Mutating a minibinder against a Mycobacterium avium complex protein

The target was a DUF5642 domain-containing protein from Mycobacterium avium complex.

Target sequence: MAEMLADDEDIEDVTLLAEHQVPGWLQRLDVPPHWQLIDFPDSAEPSLTRMAVRGPLGNGEWQAADTISVFAYTGWPAFYDVFQSADRTLRGLNAAGIAVRVLPVPPVQRTAAIRSIGSAAIGERNVWVEQTHYVAGSEQPQASRLIVHTILVEATSRPRFAEDVNRLSNAVYQGFVGTLANECSNG

Starting binder sequence: MRRRRRRRSFRRILSVAAKYQAKEILRYIKRFSGSGGDTSKFFIDFLEFVFPFFYRAYTNFFS

The two are predicted to dock like this:
């Protein structure tokens, strides 16, 4: 399994950011009450993806999850390519009710925030999915950034966690927008 | 004659990103499997459930 995922072409153009390269505001994001960050207190190996889970401990049931990963790459894709690709994960899961929204961002070149939602069966469970792609392109090699923020909620629990989902999604959105606003004032 | 570029398709960028996310989830599964206990089993069950989500995002690059 793991060896089939170790492909050399993945390293040339797209890389997962090391923990010290991830903006501090992402690392300091809080989670709502009763969510738990997945962490290894004695680990010498830092996590490259932030993950949090909501659910009862000890009974084997989770109800919701939140993941954030940040990538560097070379290039700046056209907006339509980003928009048309944003729901590819959901389509691959045969999700129902797919909706895609463009989120407003400051007028910085080659930036976008595109949010996709849908519901899919994963295993025996129906899961509501929100996945947002935050894109900031650069002319410098390896300086373009992609934040992938995925929220998964077991479908019968979705109404109960609506406020948590909004809080989680808005925190990343506001942080991204704030980064762009600071870019305009640094001079 | 340098073509830059490449990068021509955001789908490819997303496919590679999904592959890295799947690899990270496998690393967590291996880490929790070494720990044992009820908390570790809960996280392993969760991680094994979400792994297909990111792995299928990667493989859809070829469909």
């Amino acid at each position: 399994m793991a060896e089939m995922l170790a492909d050399d072409e993945d390293i040339e153009d797209v890389t997962l950011l090391a923990e010290h390269q991830v903006p501090g505001w992402l690392q300091r994001l809080d989670v709502p009450p009763h969510w738990q960050l997945i962490d290894f207190p004695d680990s010498a190996e830092p996590s490259l993806t932030r993950m949090a889970v909501r659910g009862p401990l000890g009974n084997g049931e989770w109800q919701a999850a939140d993941t954030i990963s940040v990538f560097a790459y070379t290039g700046w894709p056209a907006f339509y390519d980003v928009f048309q690709s944003a729901d590819r994960t959901l389509r691959g899961l045969n999700a129902a009710g797919i909706a895609v929204r463009v989120l407003p961002v400051p007028p910085v070149q080659r930036t976008a925030a595109i949010r996709s939602i849908g519901s899919a069966a994963i295993g025996e469970r129906n899961v509501w999915v929100e996945q947002t792609h935050y894109v900031a392109g650069s002319e410098q090699p390896q300086a373009s950034r992609l934040i992938v923020h995925t929220i998964l909620v077991e479908a019968t629990s979705r109404p109960r966690f609506a406020e948590d989902v909004n809080r989680l999604s808005n925190a990343v959105y506001q942080g991204f927008v704030g980064t762009l606003a600071n870019e305009c004032s640094n001079g | 004659m340098r073509r830059r570029r490449r990068r021509r398709s955001f789908r490819r960028i997303l496919s590679v990103a999904a592959k890295y996310q799947a690899k990270e989830i496998l690393r967590y599964i291996k880490r929790f499997s070494g720990s044992g206990g009820d908390t570790s089993k809960f996280f392993i069950d969760f991680l094994e459930f979400v792994f297909p989500f990111f792995y299928r995002a990667y493989t859809n690059f070829f469909s």

All structures and binding effects here were computed rather than measured, and may be mistaken.

The first variant, carrying R11->T and V16->P in the binder's first helix, was computed to be strongly unfavorable. R11 had rested against target R88 despite their like charges, and V16 against target V14, but the variant could not be placed reliably on the target. Proline disrupts helical hydrogen bonding and was a plausible cause, although the mutations were not separated. The starting design remained the running best.

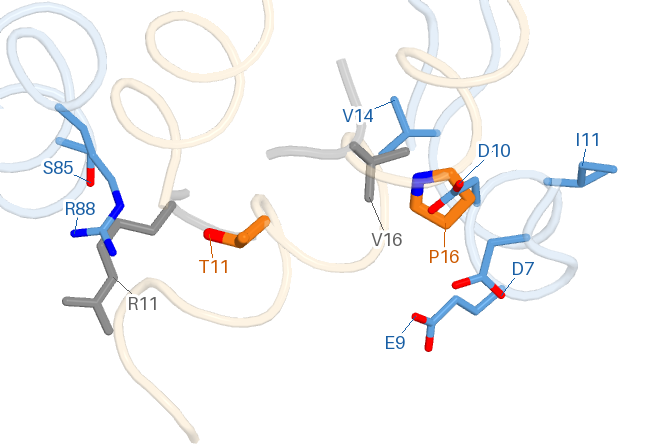
R11->T and V16->P laid onto the earlier pose near target V14, S85 and R88, with old side chains gray, new ones orange and target residues blue. The close-ups each come from a single predicted structure, whose polar contacts are dashed; only those that persist from model to model count as bonds in the text.

Y20->L in the first helix and D45->R in the second were together computed to be favorable. L20 kept the tyrosine's contacts with target L16 and F71 and added V14 and T15, suggesting that a compact aliphatic side chain suited this largely nonpolar patch. D45 had lacked a steady partner, whereas R45 hydrogen-bonded to the backbone of target G60. Either mutation could have helped, and both entered the running best.

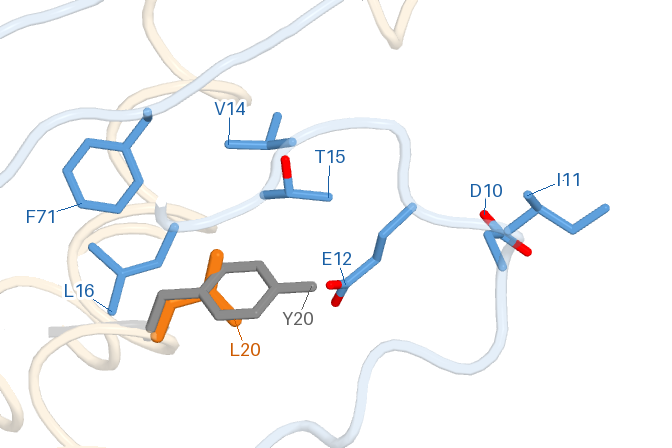
Y20->L beside target V14, T15, L16 and F71.

Combining F10->K with F46->L gave a strongly unfavorable computed result. Binder F10 had nestled among target P77, D81, V82, S85, V135 and L146, while F46, in the second helix, had covered target I38, V53, W62 and A65. No dependable binding position emerged. Removing both rings from mostly hydrophobic sites probably cost too much packing.

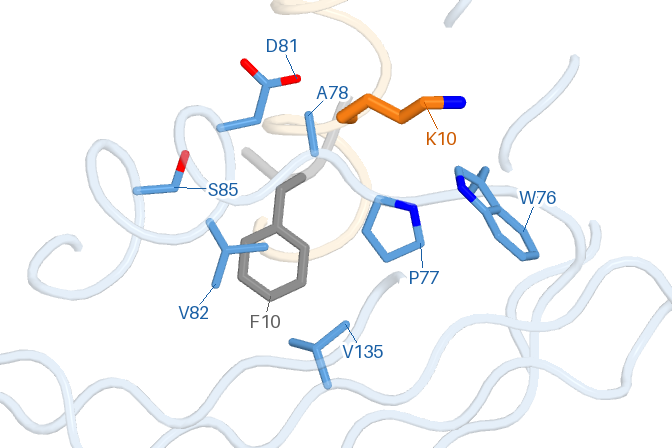
F10->K among target P77, D81, V82, S85 and V135.

The pair V16->M and Q21->E, both in the first helix, was computed to be favorable. Valine had touched only target V14, and the longer methionine also reached D10 and I11. E21 preserved the glutamine's hydrogen bond to target S69 and its packing against F71, while adding L48. This wider coverage may have outweighed a lost salt bridge between binder R31 and target E45. Both mutations were carried forward.

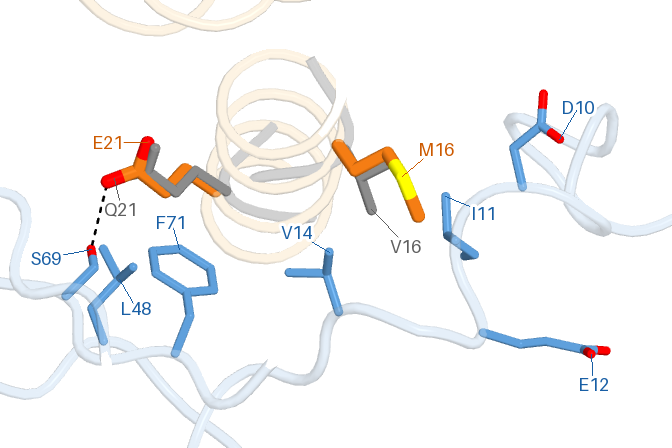
Q21->E and V16->M with target D10, I11, V14, L48, S69 and F71.

With L20->I and A57->V, the computed effect was unfavorable. I20 still touched target V14 and F71 but exchanged T15 for L16. In the second helix, V57 met only target T89, as alanine had, and binder F42 and F49 lost contact with target W62 and I122, respectively. Both new residues branch at the beta carbon, which helices tolerate less well, so they may have disturbed the fit.

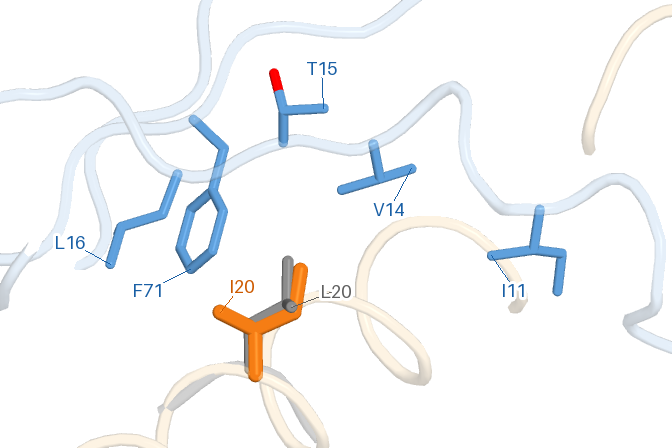
L20->I near target V14, T15, L16 and F71.

R11->D with K19->Y, both in the first helix, was computed to be roughly neutral. D11 replaced the like-charge encounter with target R88 by a salt bridge, and hydrogen-bonded to target S85. Y19, however, gave up the lysine's salt bridge to target D8 and its contact with L5, and found no steady partner. A gain and a loss may have cancelled, and neither mutation was kept.

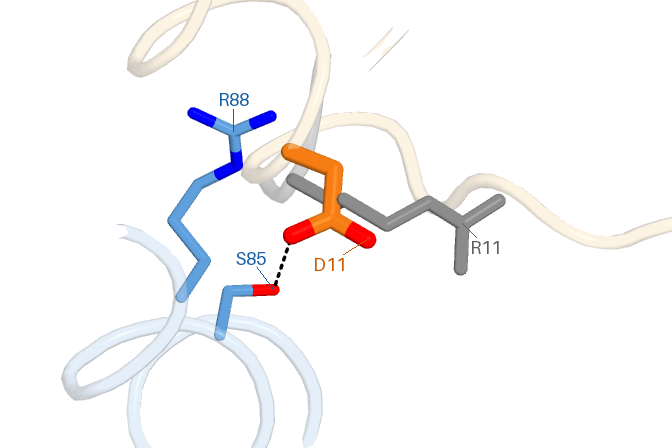
R11->D facing target S85 and R88.

The variant with F46->W and A57->F was computed to be highly unfavorable. W46 retained target M51 and A65 and gained T67, but lost I38, V53 and W62. F57 no longer rested on target T89 or steadily on anything else. The larger side chains perhaps failed to fit where the second helix lay close to the target, though their separate effects were unknown.

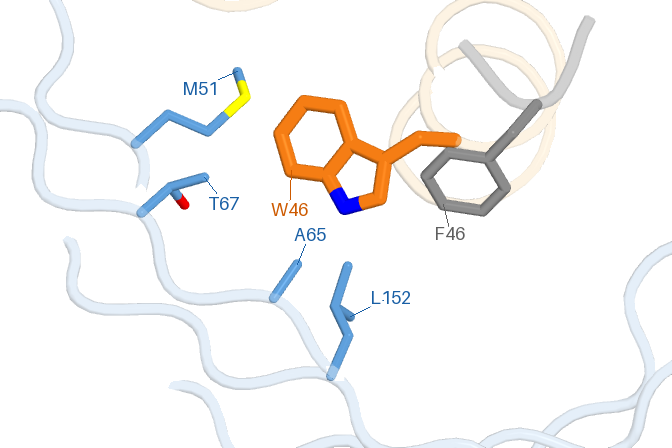
F46->W near target M51, A65, T67 and L152, with the old binder laid onto the new pose.

On its own, F10->L was computed to be strongly unfavorable. The phenylalanine had packed against target P77, D81, V82 and V135, with a backbone hydrogen bond to D81, and the leucine variant had no trustworthy placement. Since leucine is also hydrophobic, this single mutation suggested that the site needed the size or flat shape of the ring.

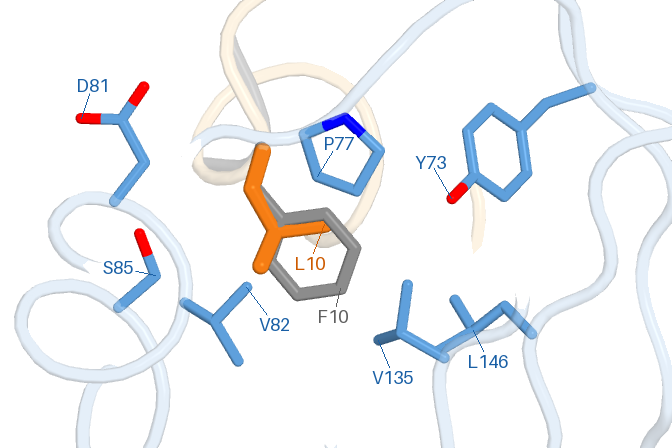
F10->L among target P77, D81, V82, V135 and L146.

A large unfavorable effect was computed for R12->S with E24->D, both in the first helix. R12 had formed a salt bridge with target D10, and E24 had lain against target L16, S47 and L48. The variant's position was too uncertain to assign contacts. Serine removed a positive charge and aspartate shortened a side chain, so either could have broken an interaction that depended on reach.

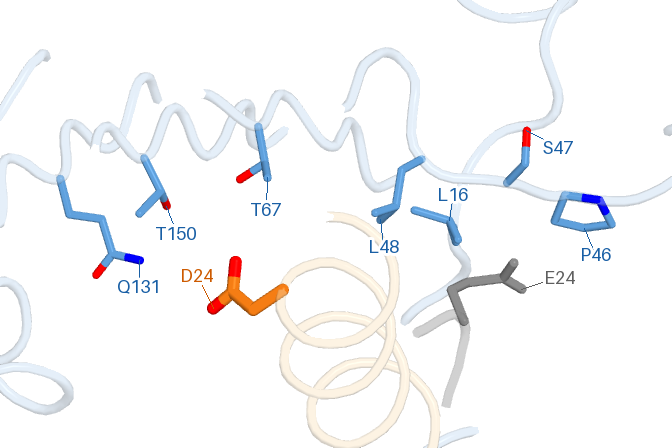
E24->D laid onto the earlier pose near target L16, P46, S47 and L48.

F32->Y, further along the first helix, was computed to be unfavorable. Phenylalanine had packed against target I38 and F40, whereas tyrosine touched P41 instead. Binder R45 also lost its hydrogen bond to target G60. The added hydroxyl may have been poorly accommodated against the hydrophobic pair, displacing the ring.

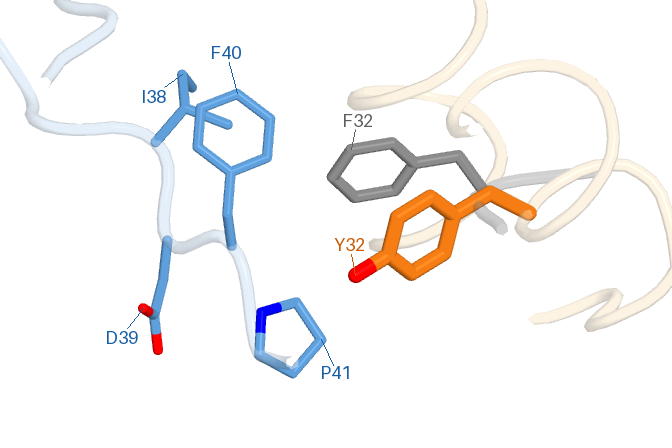
F32->Y beside target I38, F40 and P41.

For F49->W with F53->Q, in the second helix, the computed outcome was very unfavorable. F49 had contacted target W62, I122, R125 and V127, and F53 had sat among target T89, L93, I122, V129, T150 and L152. No credible arrangement of the complex was found. A polar amide would be expected to suit the greasy site of F53 poorly, and tryptophan may have added crowding.

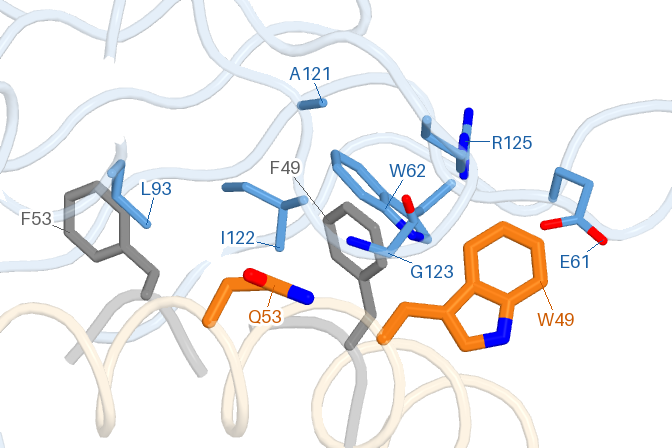
F53->Q and F49->W laid onto the earlier pose near target W62, L93, I122 and R125.

The single mutation F42->E was computed to be unfavorable. This second-helix ring had lain against target V53, G55, P56, E61 and W62, while glutamate touched L57 and G58 instead. Binder F32, R45 and F49 lost contacts too. In this running best, a charged side chain apparently made a poor substitute for the ring's broad packing.

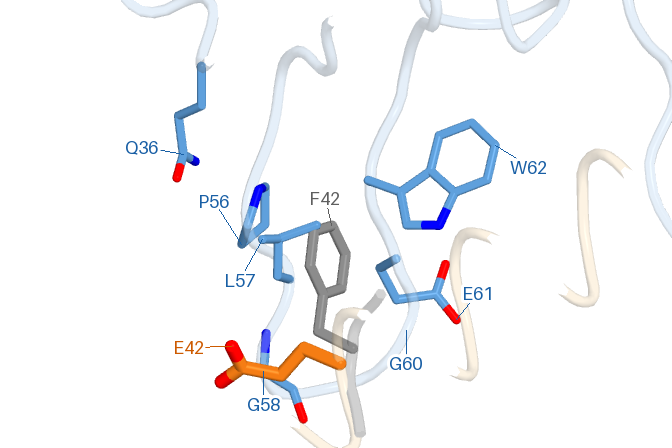
F42->E near target P56, L57, G58, E61 and W62.

F10->I paired with F49->M was computed to be severely unfavorable. The mutations removed the ring beside target P77 and V82 and the ring beside target W62 and I122, and the binder could no longer be positioned with confidence. The result echoed the leucine variant at binder position 10, so it said little about methionine at position 49.

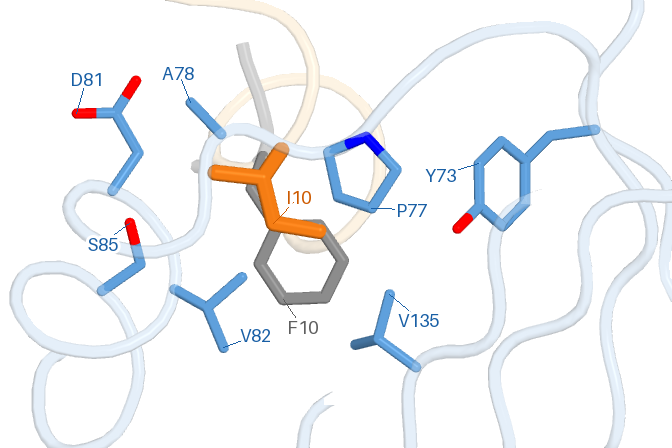
F10->I among target P77, D81, V82 and V135.

Next came I13->L in the first helix, which was computed to be unfavorable. Leucine kept the isoleucine's contacts with target V14 and Y73 and added I11 and L146. However, the binder shifted on the target, and its R11 lost a backbone hydrogen bond to target S85. The extra contacts may have come at the expense of the overall fit.

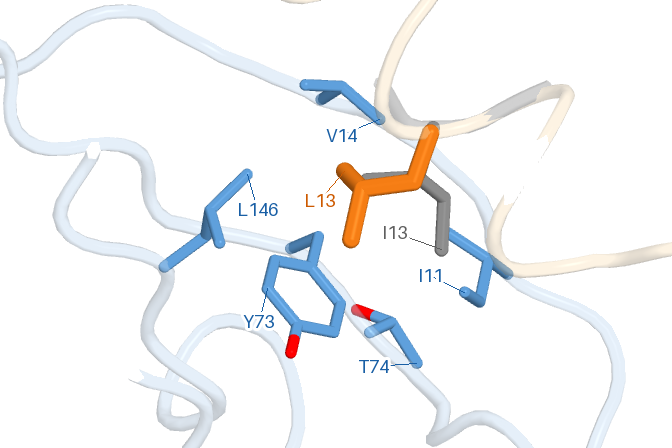
I13->L beside target I11, V14, Y73 and L146.

Together, R8->S and R12->E were computed to be strongly unfavorable. R8, in the loop before the first helix, had formed a salt bridge with target D13, and R12 one with target D10. The variant had no reliable bound position. Removing one positive charge and reversing another probably suited this acidic stretch of the target badly.

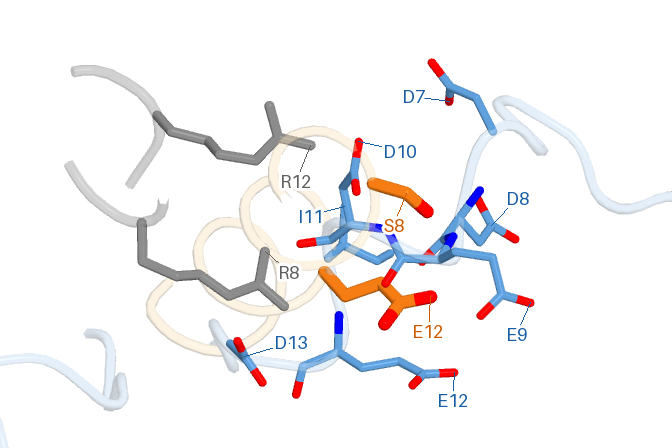
R8->S and R12->E laid onto the earlier pose beside the target segment from D7 to D13.

P52->L, in the second helix, was computed to be strongly favorable. Proline had made no steady target contact, whereas leucine packed against target I122, which binder F49 and F53 also touched. Elsewhere, binder F10 regained target L146, and binder R31 hydrogen-bonded to target S43. The mutation probably both extended a hydrophobic cluster and steadied the helix by restoring a backbone hydrogen-bond donor. This variant became the running best.

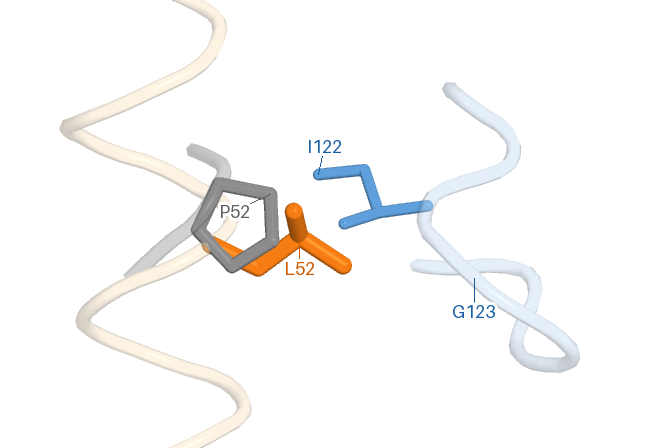
P52->L next to target I122 and G123.

On that background, F42->E with R56->L was computed to make little difference. E42 retained only target G60 from the ring's broad footprint, and binder R45 lost its hydrogen bond to that residue. Further along the second helix, L56 packed against target L93, which arginine had only grazed. That contact, or the presence of L52, may have offset the cost seen earlier for F42->E. Neither mutation was kept.

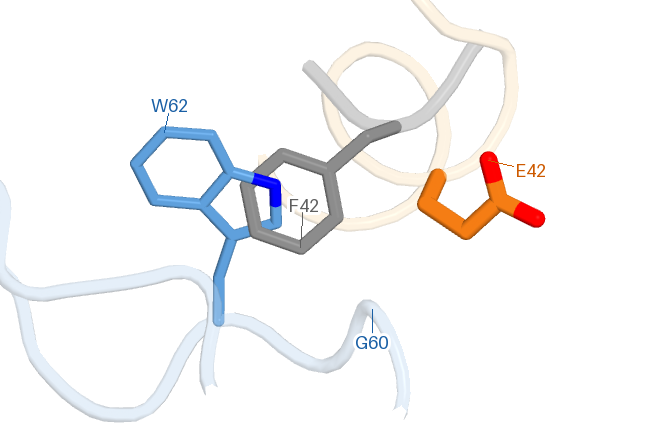
F42->E near target G60 and W62, with the old binder laid onto the new pose.

The best design overall therefore carried V16->M, Y20->L, Q21->E, D45->R and P52->L. It was computed to be far more favorable than the start, with a confidently predicted interface.

Final binder sequence: MRRRRRRRSFRRILSMAAKLEAKEILRYIKRFSGSGGDTSKFFIRFLEFVFLFFYRAYTNFFS

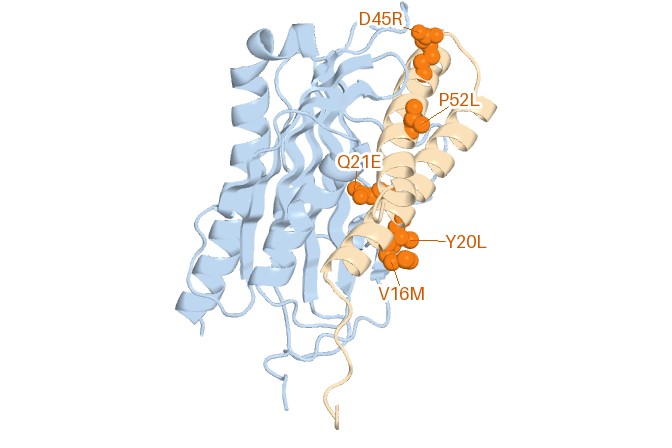
The whole final complex, with the target pale blue, the binder pale orange and the side chains that differ from the start as orange spheres.

For this target, the predictions favor a binder that covers several hydrophobic patches with closely fitted side chains. In the first helix, they favor phenylalanine at position 10 against target P77, V82 and V135, isoleucine at 13 against target V14 and Y73, and phenylalanine at 32 against target I38. In the second, they favor F46, F49 and F53 across the target surface from W62 to L152, although these were only changed in pairs. Leucine at 52, beside target I122, had the clearest individual benefit. F42 was preferred to glutamate when changed alone, and a small residue at 57 appeared to suit target T89.

With less certainty, since the evidence came from paired mutations, the predictions favor M16 and L20 by target V14, E21 by target S69, E24 by target L48 and R45 by target G60. They also support keeping R8 and R12 near the target's acidic stretch. They argue against proline at the tested helical positions, against trading well-seated rings for smaller, bulkier or polar side chains, and against assuming that a chemically similar residue will fit as well.